The target is the HicB-like antitoxin of toxin-antitoxin system domain-containing protein, from Bacteria.

Target sequence: MSYRIRLLETEEGWSVSCLDLPGCHSQGANRDEALANIREAIALWLEVEAEEGGVRSVETMELAI

Starting binder, the first parent sequence: GEIKRIKLKIDGKDYELIIDEDGNATLKSLDGSEKDRKFEKISSEIKRQLFSSGSPWYAEKAILVDDKLKLRLRNDNGESLFTVLKLVKQ

Predicted complex (target, then binder):
Amino acid sequence: MSYRIRLLETEEGWSVSCLDLPGCHSQGANRDEALANIREAIALWLEVEAEEGGVRSVETMELAI
Amino acid sequence: GEIKRIKLKIDGKDYELIIDEDGNATLKSLDGSEKDRKFEKISSEIKRQLFSSGSPWYAEKAILVDDKLKLRLRNDNGESLFTVLKLVKQ
Repeated sequence: MSYRIRLLETEEGWSVSCLDLPGCHSQGANRDEALANIREAIALWLEVEAEEGGVRSVETMELAI
Repeated sequence: GEIKRIKLKIDGKDYELIIDEDGNATLKSLDGSEKDRKFEKISSEIKRQLFSSGSPWYAEKAILVDDKLKLRLRNDNGESLFTVLKLVKQ
């Protein structure tokens, strides 16, 4: 499986986002570092998805009796 | 400017991650046992997401391996942020 990455070179370094995974961003002082960091962030995203797989919604409430 | 202060638990120990609007981030041990550690400048996308609303952010997962802090952050609006921050070499 592949993921689409957006890389931006700026004066402060490289900014990187995974376009296929909402909220998945990182950075690096150079292009290779940014790519390594976003790969790790994607891996974390996938790990969390696997841990939470099968849960459709979570509700927390208080009931008066 | 605005500052985000996010409590983290890493290997059972409590920390505070402090992020400002300029993209500076600092990890501070809450018991004072460790020297404050600074991260390399964070991206504009991360800043934008953290500061775009006024909602507080909290950490659902924080894993520190070597010089990289792997984070899942969440706010009360249901937004998530997945990122890796790198510590400045000491």

Every structure and every binding outcome described here was computed by a model; none was measured.

The short version for S to P at position 43, E to Q at position 45, F to M at position 82 and K to Q at position 86: likely much worse binding. The parent sequence stayed. In it, loop residue S43 touched target S15 and made a backbone H-bond to Q27, while E45, on the first helix, formed a salt bridge with R6. On the seventh strand, F82 lay against target L44, W45 and V48, and K86 paired with E33. The mutant's own placement was too uncertain to read. One possible reason is that two charged side chains became neutral at once.

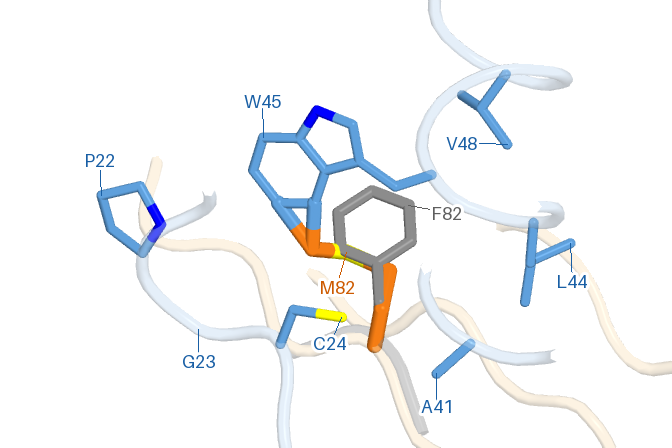
F to M at position 82, near target G23, L44, W45 and V48, with the old side chain in gray, the new one in orange and the target's residues in blue. Only one of the repeated predictions is pictured each time, with dashes for its possible hydrogen bonds; the discussion ignores those that don't recur across predictions.

I to M at position 42, E to M at position 45, K to S at position 61 and L to I at position 85, applied to this binder, were predicted to yield a looser binder of the target. The parent sequence was kept. Its I42 and L85 made only slight contact with target Q27. E45 did more, with a salt bridge to R6 and an H-bond to S15, and K61, on the fifth strand, formed salt bridges with E47 and E51. Neither methionine nor serine carries a charge, so lost pairing may explain the drop, though the mutant's contacts could not be modelled reliably.

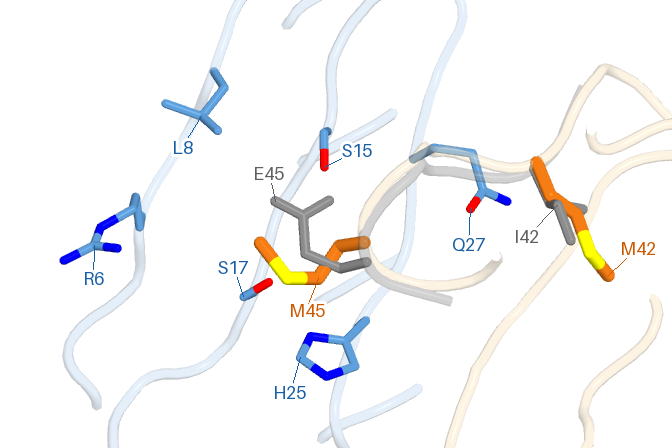
E to M at position 45 and I to M at position 42, near target R6, S15, H25 and Q27.

Taken as a set, K to A at position 68, S to I at position 80, L to F at position 81 and L to K at position 85 appeared to disfavor binding strongly, by the model's prediction. The parent sequence did not change. Its K68, on the sixth strand, made an H-bond to target N37 and a salt bridge with target E40. S80, L81 and L85 only grazed P22, G23, H25 and Q27. Alanine can do neither of K68's polar jobs, which may have contributed, but the set does not isolate it, and no dependable new contacts were available.

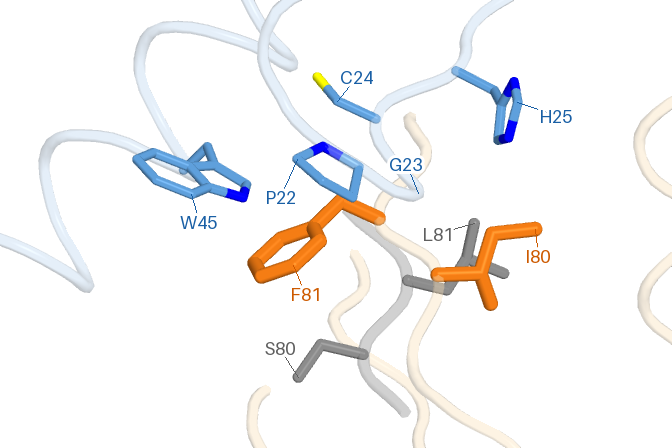
L to F at position 81 and S to I at position 80, near target P22, G23, H25 and W45.

The short version for K to Q at position 68, S to L at position 80, L to I at position 85 and K to Q at position 86: likely worse binding. The parent sequence carried on. Its two lysines faced acidic target residues, K68 pairing with E40 and K86 with E33. Glutamine is polar but uncharged, so it can still hydrogen-bond yet cannot form a salt bridge, a plausible cost here. S80 and L85 had only light contacts to lose, and the model gave no trustworthy view of the replacements.

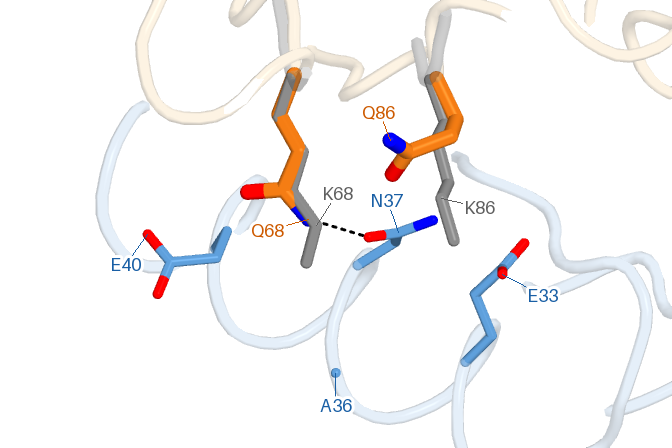
K to Q at positions 68 and 86, near target E33, N37 and E40.

A to V at position 25, I to P at position 42, L to P at position 85 and V to L at position 88, applied to this binder, were predicted to yield a looser binder of the target. The parent sequence stood. A25 and V88 had no steady target contact, and I42 and L85 only brushed target Q27, so the contacts explain little. Proline is rigid and fits poorly within a strand, where L85 sits. That may have disturbed the binder's own fold, but the mutant's pose was too unsure to check.

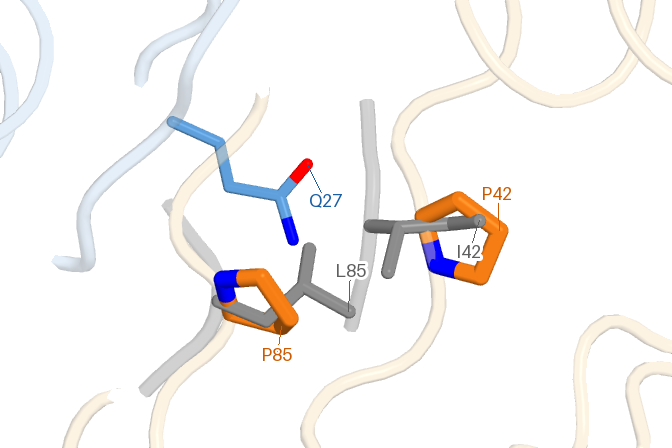
I to P at position 42 and L to P at position 85, near target Q27.

Taken as a set, E to D at position 40, K to R at position 41, K to S at position 70 and L to K at position 71 appeared, in the prediction, to disfavor binding. The parent sequence remained. Its binder E40 sat close to target E33, like charge near like charge, while K41 paired with E12. On the sixth strand, K70 paired with target E40 and L71 lightly met L44. The first two substitutions kept their charge. The fourth put a charge beside oily L44, a possible penalty, although the new contacts were not resolved.

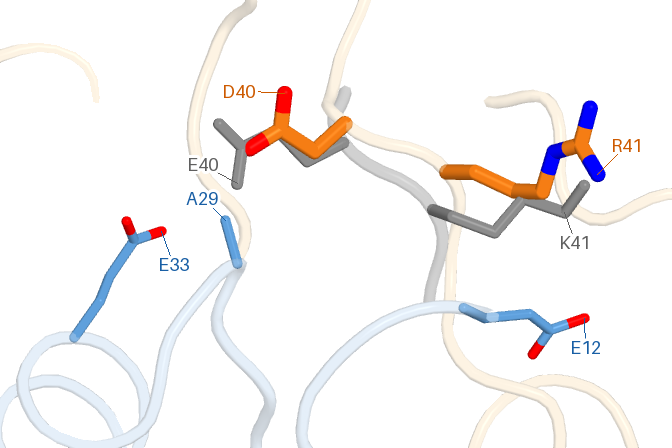
E to D at position 40 and K to R at position 41, near target E12 and E33.

The short version for D to N at position 11, L to F at position 81, F to H at position 82 and L to N at position 85: likely worse binding. The parent sequence was retained. Here the mutant's contacts could be read. H82 kept the backbone H-bonds with target G23 and H25 but gave up V48 and met C24 instead. F81 gained fuller contact with G23 and H25, N85 still only grazed Q27, and position 11 touched nothing steadily. Nearby, K41 lost its salt bridge with E12. Histidine is more polar than phenylalanine, which may suit the oily patch less well.

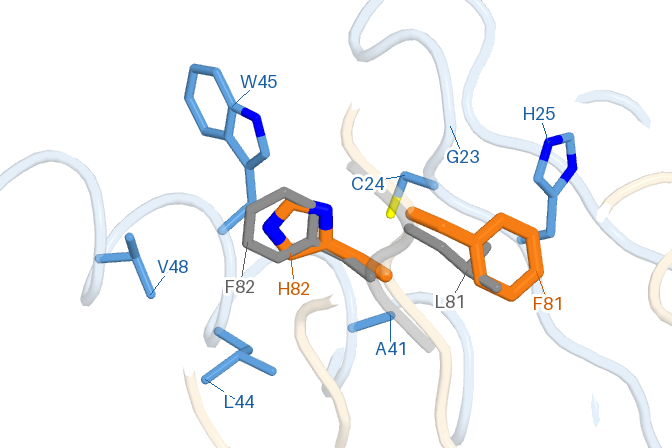
F to H at position 82 and L to F at position 81, near target G23, H25, L44, W45 and V48.

E to K at position 60, K to H at position 68, R to K at position 72 and L to V at position 81, applied to this binder, were predicted to yield a looser binder of the target. The parent sequence held its place. In it, E60 sat near target E52, like charge to like, while R72 touched V48 and paired with E52. K68 paired with target E40, and L81 made slight contact with G23 and H25. Histidine is mostly uncharged at neutral pH, so H68 may have been a weaker partner for E40. The mutant's contacts were not reliable enough to test this.

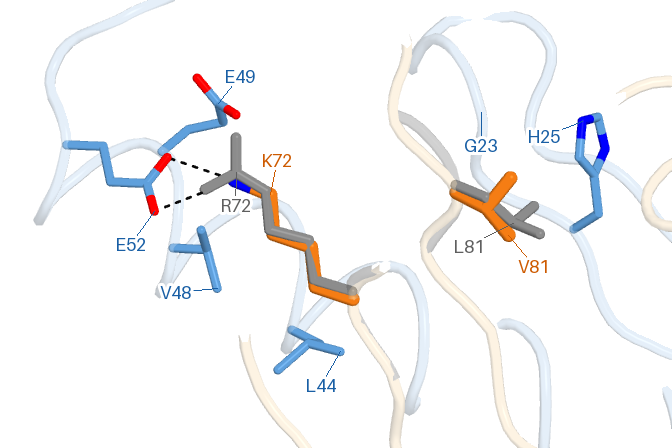
R to K at position 72 and L to V at position 81, near target G23, H25, V48 and E52.

Taken on its own, K to Y at position 86 appeared to disfavor binding strongly, according to the model. The parent sequence stayed in use. K86 had lain against target E33 and formed a salt bridge with it. This was a single substitution, so the predicted loss belongs to it alone. An uncharged aromatic ring may simply suit this polar spot less well than a charged side chain, but the ring's position could not be modelled with confidence.

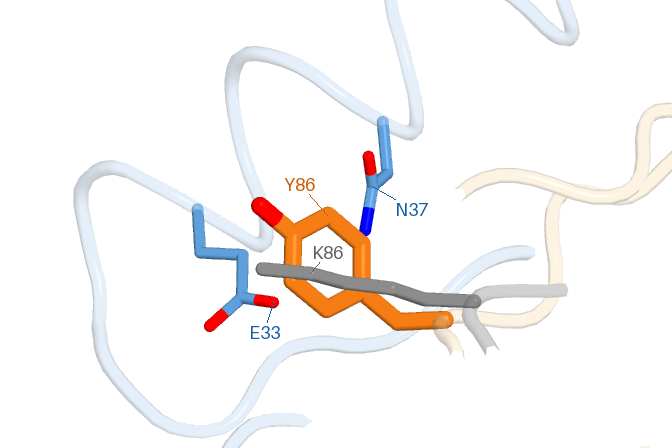
K to Y at position 86, near target E33 and N37.

The short version for E to L at position 40, L to F at position 71, F to V at position 82 and K to R at position 86: likely no real change. The parent sequence was still carried forward. L40 left the neighborhood of target E33 and lightly met Q27, and F71 still only skimmed L44. V82 kept its backbone H-bonds with G23 and H25 and its contact with L44 and W45, exchanging V48 for A41. R86 kept the salt bridge with E33. The likely reading is that oily stayed oily at position 82 and positive stayed positive at 86.

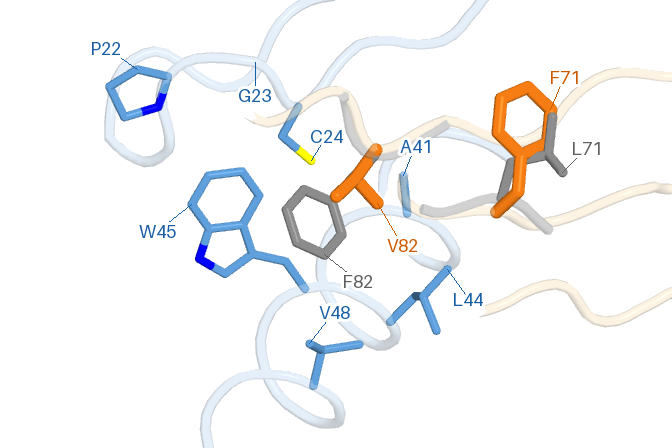
F to V at position 82 and L to F at position 71, near target G23, A41, L44, W45 and V48.

K to R at position 41, I to F at position 46, R to K at position 72 and V to L at position 84, applied to this binder, were predicted to yield a looser binder of the target. The parent sequence was unchanged. Most direct contacts survived: R41 with E12, F46 with H25, K72 with V48 and E52. L84 kept its backbone H-bonds to S26 and Q27 but lost touch with A41. Elsewhere, K68 lost its H-bond to N37 and K70 its salt bridge with target E40. Those polar losses may matter, but the contacts do not single out a cause.

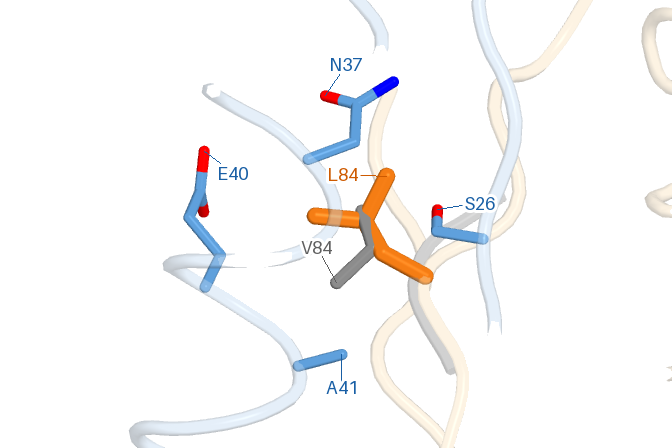
V to L at position 84, near target S26, N37, E40 and A41.

Taken on its own, Q to I at position 49 appeared, in the prediction, to disfavor binding. The parent sequence was kept. Q49, on the first helix, had made only slight contact with target G23 and H25. Isoleucine is oily and cannot hydrogen-bond through its side chain, which may count against it. So light a contact hardly explains the result, however, and the mutant's placement was unclear.

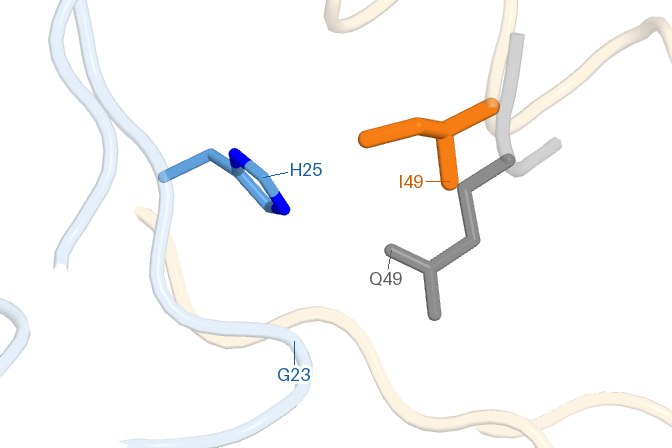
Q to I at position 49, near target G23 and H25.

The short version for R to H at position 72: likely much better binding. This mutant became the new parent sequence, so H72 was carried forward. R72 had touched target V48 and formed a salt bridge with E52, whereas H72 only lightly met L44 and V48. The pairing with E52 was taken up by its strand neighbor R74. E60 no longer sat near E52, and K70 lost its salt bridge with target E40. A plausible reason is that the smaller histidine suited the oily edge while R74 preserved the charge pairing.

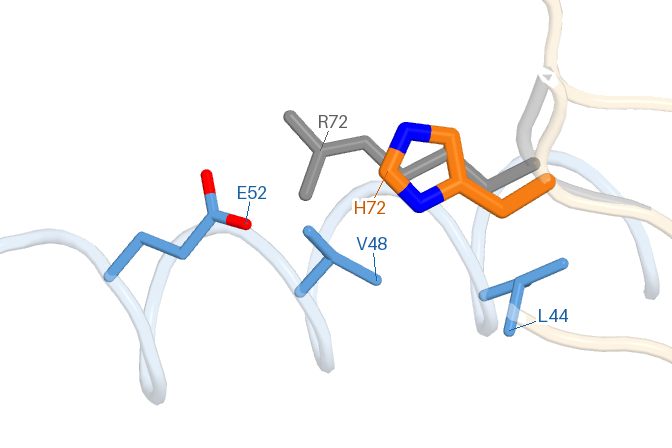
R to H at position 72, near target L44, V48 and E52.

E to Q at position 40, S to A at position 43, K to F at position 68 and F to I at position 82, applied to this binder, were predicted to yield a much looser binder of the target. The parent sequence, with H72, remained. Its S43 touched S15 and had a backbone H-bond to Q27, K68 served N37 and target E40, and F82 covered L44, W45 and V48. Phenylalanine at position 68 cannot pair with an acidic residue, one possible cost among four changes. No dependable contacts were predicted for the mutant.

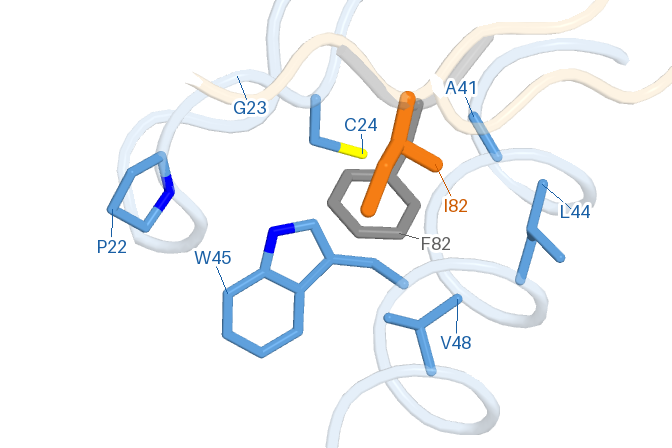
F to I at position 82, near target G23, A41, L44, W45 and V48.

Taken on its own, K to N at position 61 appeared to disfavor binding strongly, in the model's estimate. The parent sequence stayed. K61 had formed salt bridges with target E47 and E51, and N61 managed only a slight contact with L44. Asparagine is shorter and uncharged, so the likely reason is the loss of both pairings. No other substitution shares the blame.

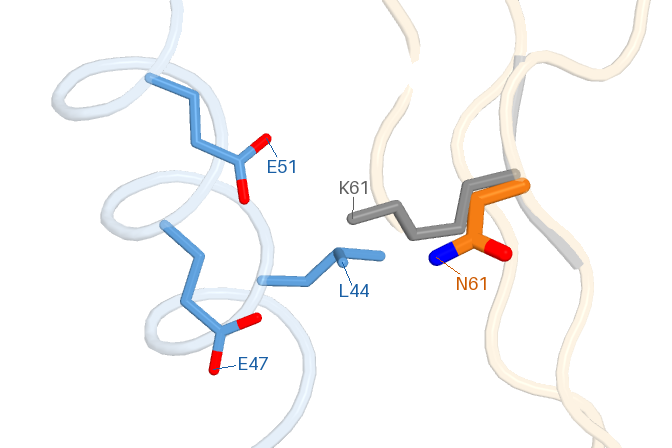
K to N at position 61, near target L44, E47 and E51.

The short version for K to E at position 68, K to N at position 70, F to W at position 82 and K to S at position 86: likely much worse binding. The parent sequence was not replaced. Its K68 paired with target E40, K70 lightly met E40 and L44, F82 filled its usual place against L44, W45 and V48, and K86 paired with E33. Glutamate at position 68 would set negative against negative, a plausible problem, though the mutant's pose was too uncertain to confirm it.

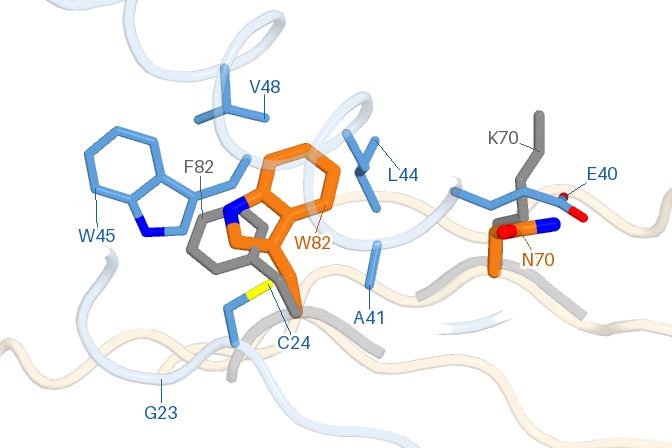
F to W at position 82 and K to N at position 70, laid onto the earlier design's pose, near target G23, E40, L44, W45 and V48.

L to K at position 71, H to L at position 72, R to H at position 74 and F to L at position 82, applied to this binder, were predicted to yield a much looser binder of the target. The parent sequence went on unaltered. Its L71 and H72 made light contact around L44 and V48, R74 held the salt bridge with E52, and F82 covered the oily patch. Histidine, mostly neutral, may have weakened the pairing with E52, but four changes came together and the new contacts were unresolved.

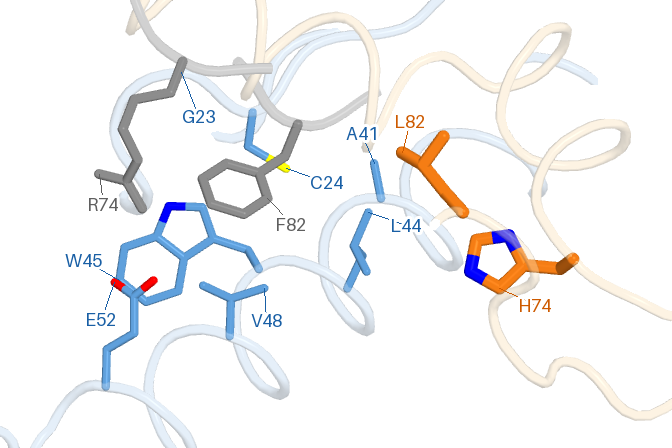
F to L at position 82 and R to H at position 74, laid onto the earlier design's pose, near target L44, W45, V48 and E52.

Taken as a set, K to E at position 9, Y to E at position 58, E to K at position 60 and K to D at position 86 appeared, in the prediction, to favor binding. All four were carried forward in a new parent sequence. Positions 9, 58 and 60 had no steady target contact before or after. D86 gave up the salt bridge with target E33 and sat near it as a like charge, but gained an H-bond to N37. K70 regained its salt bridge with target E40, while K68 lost its own. The new H-bond may help offset the repulsion, yet the contacts do not show which substitution mattered.

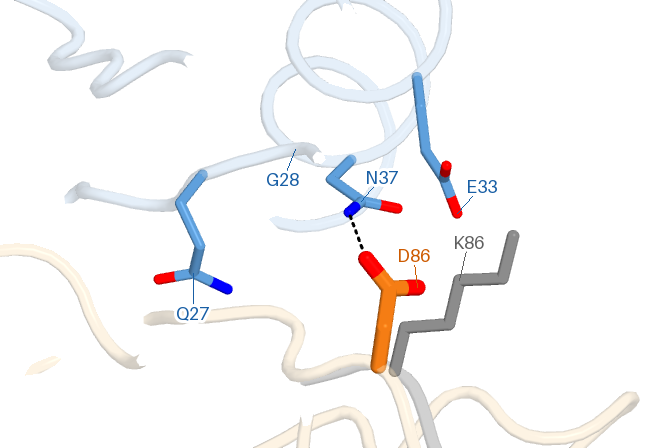
K to D at position 86, near target Q27, G28, E33 and N37.

The short version for I to N at position 42, H to S at position 72, F to Q at position 82 and V to E at position 84: likely much worse binding. The parent sequence was retained. In it, H72 lay against target V48, F82 against L44, W45 and V48, and V84 against N37, E40 and A41, with backbone H-bonds to S26 and Q27. I42 only grazed Q27. Glutamate at position 84 would bring a negative charge toward target E40, a possible reason, but the mutant's contacts could not be settled.

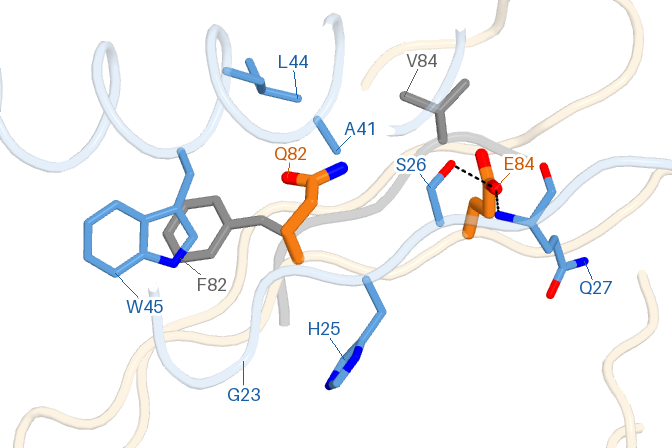
F to Q at position 82 and V to E at position 84, near target G23, S26, Q27, A41, L44 and W45.

The best design overall combined H72 with E9, E58, K60 and D86, and was predicted to bind much more tightly than the starting binder.

Final binder: GEIKRIKLEIDGKDYELIIDEDGNATLKSLDGSEKDRKFEKISSEIKRQLFSSGSPWEAKKAILVDDKLKLHLRNDNGESLFTVLDLVKQ

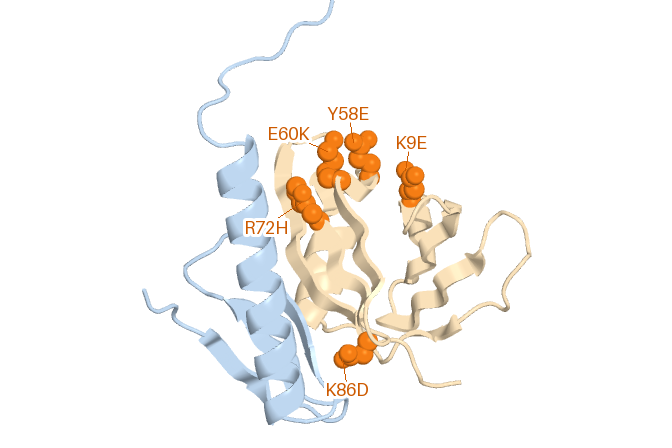
The whole final complex, with the target in pale blue, the binder in pale orange and the side chains that differ from the start as orange spheres.

What this target wants, as far as the predictions go, is an oily strand edge framed by well-placed charges. At position 82 they favor phenylalanine against target L44, W45 and V48. Valine was tolerated in a neutral set, while M, H, I, W, L and Q appeared only in losing sets. Valine at position 84 fits beside A41, and L and E there also came only in losing sets.

Around that center, the target's acidic residues favor positive partners. The clearest case is K61, facing E47 and E51, because asparagine alone was predicted to cost a great deal. K41 facing E12, K68 and K70 near N37 and target E40, and R74 facing E52 look worth keeping, but their replacements were only tested in groups. Position 72 favors histidine over arginine, a clean single comparison.

Position 86 is subtler. Lysine, arginine and aspartate all appeared in designs that held up, whereas tyrosine alone was strongly disfavored, and Q and S came only in losing sets. The predictions therefore favor a charged side chain, not strictly a positive one. Keep Q49 rather than isoleucine, and be wary of proline at positions 42, 43 and 85, where it was never tested alone. The roles of positions 9, 58 and 60 remain open.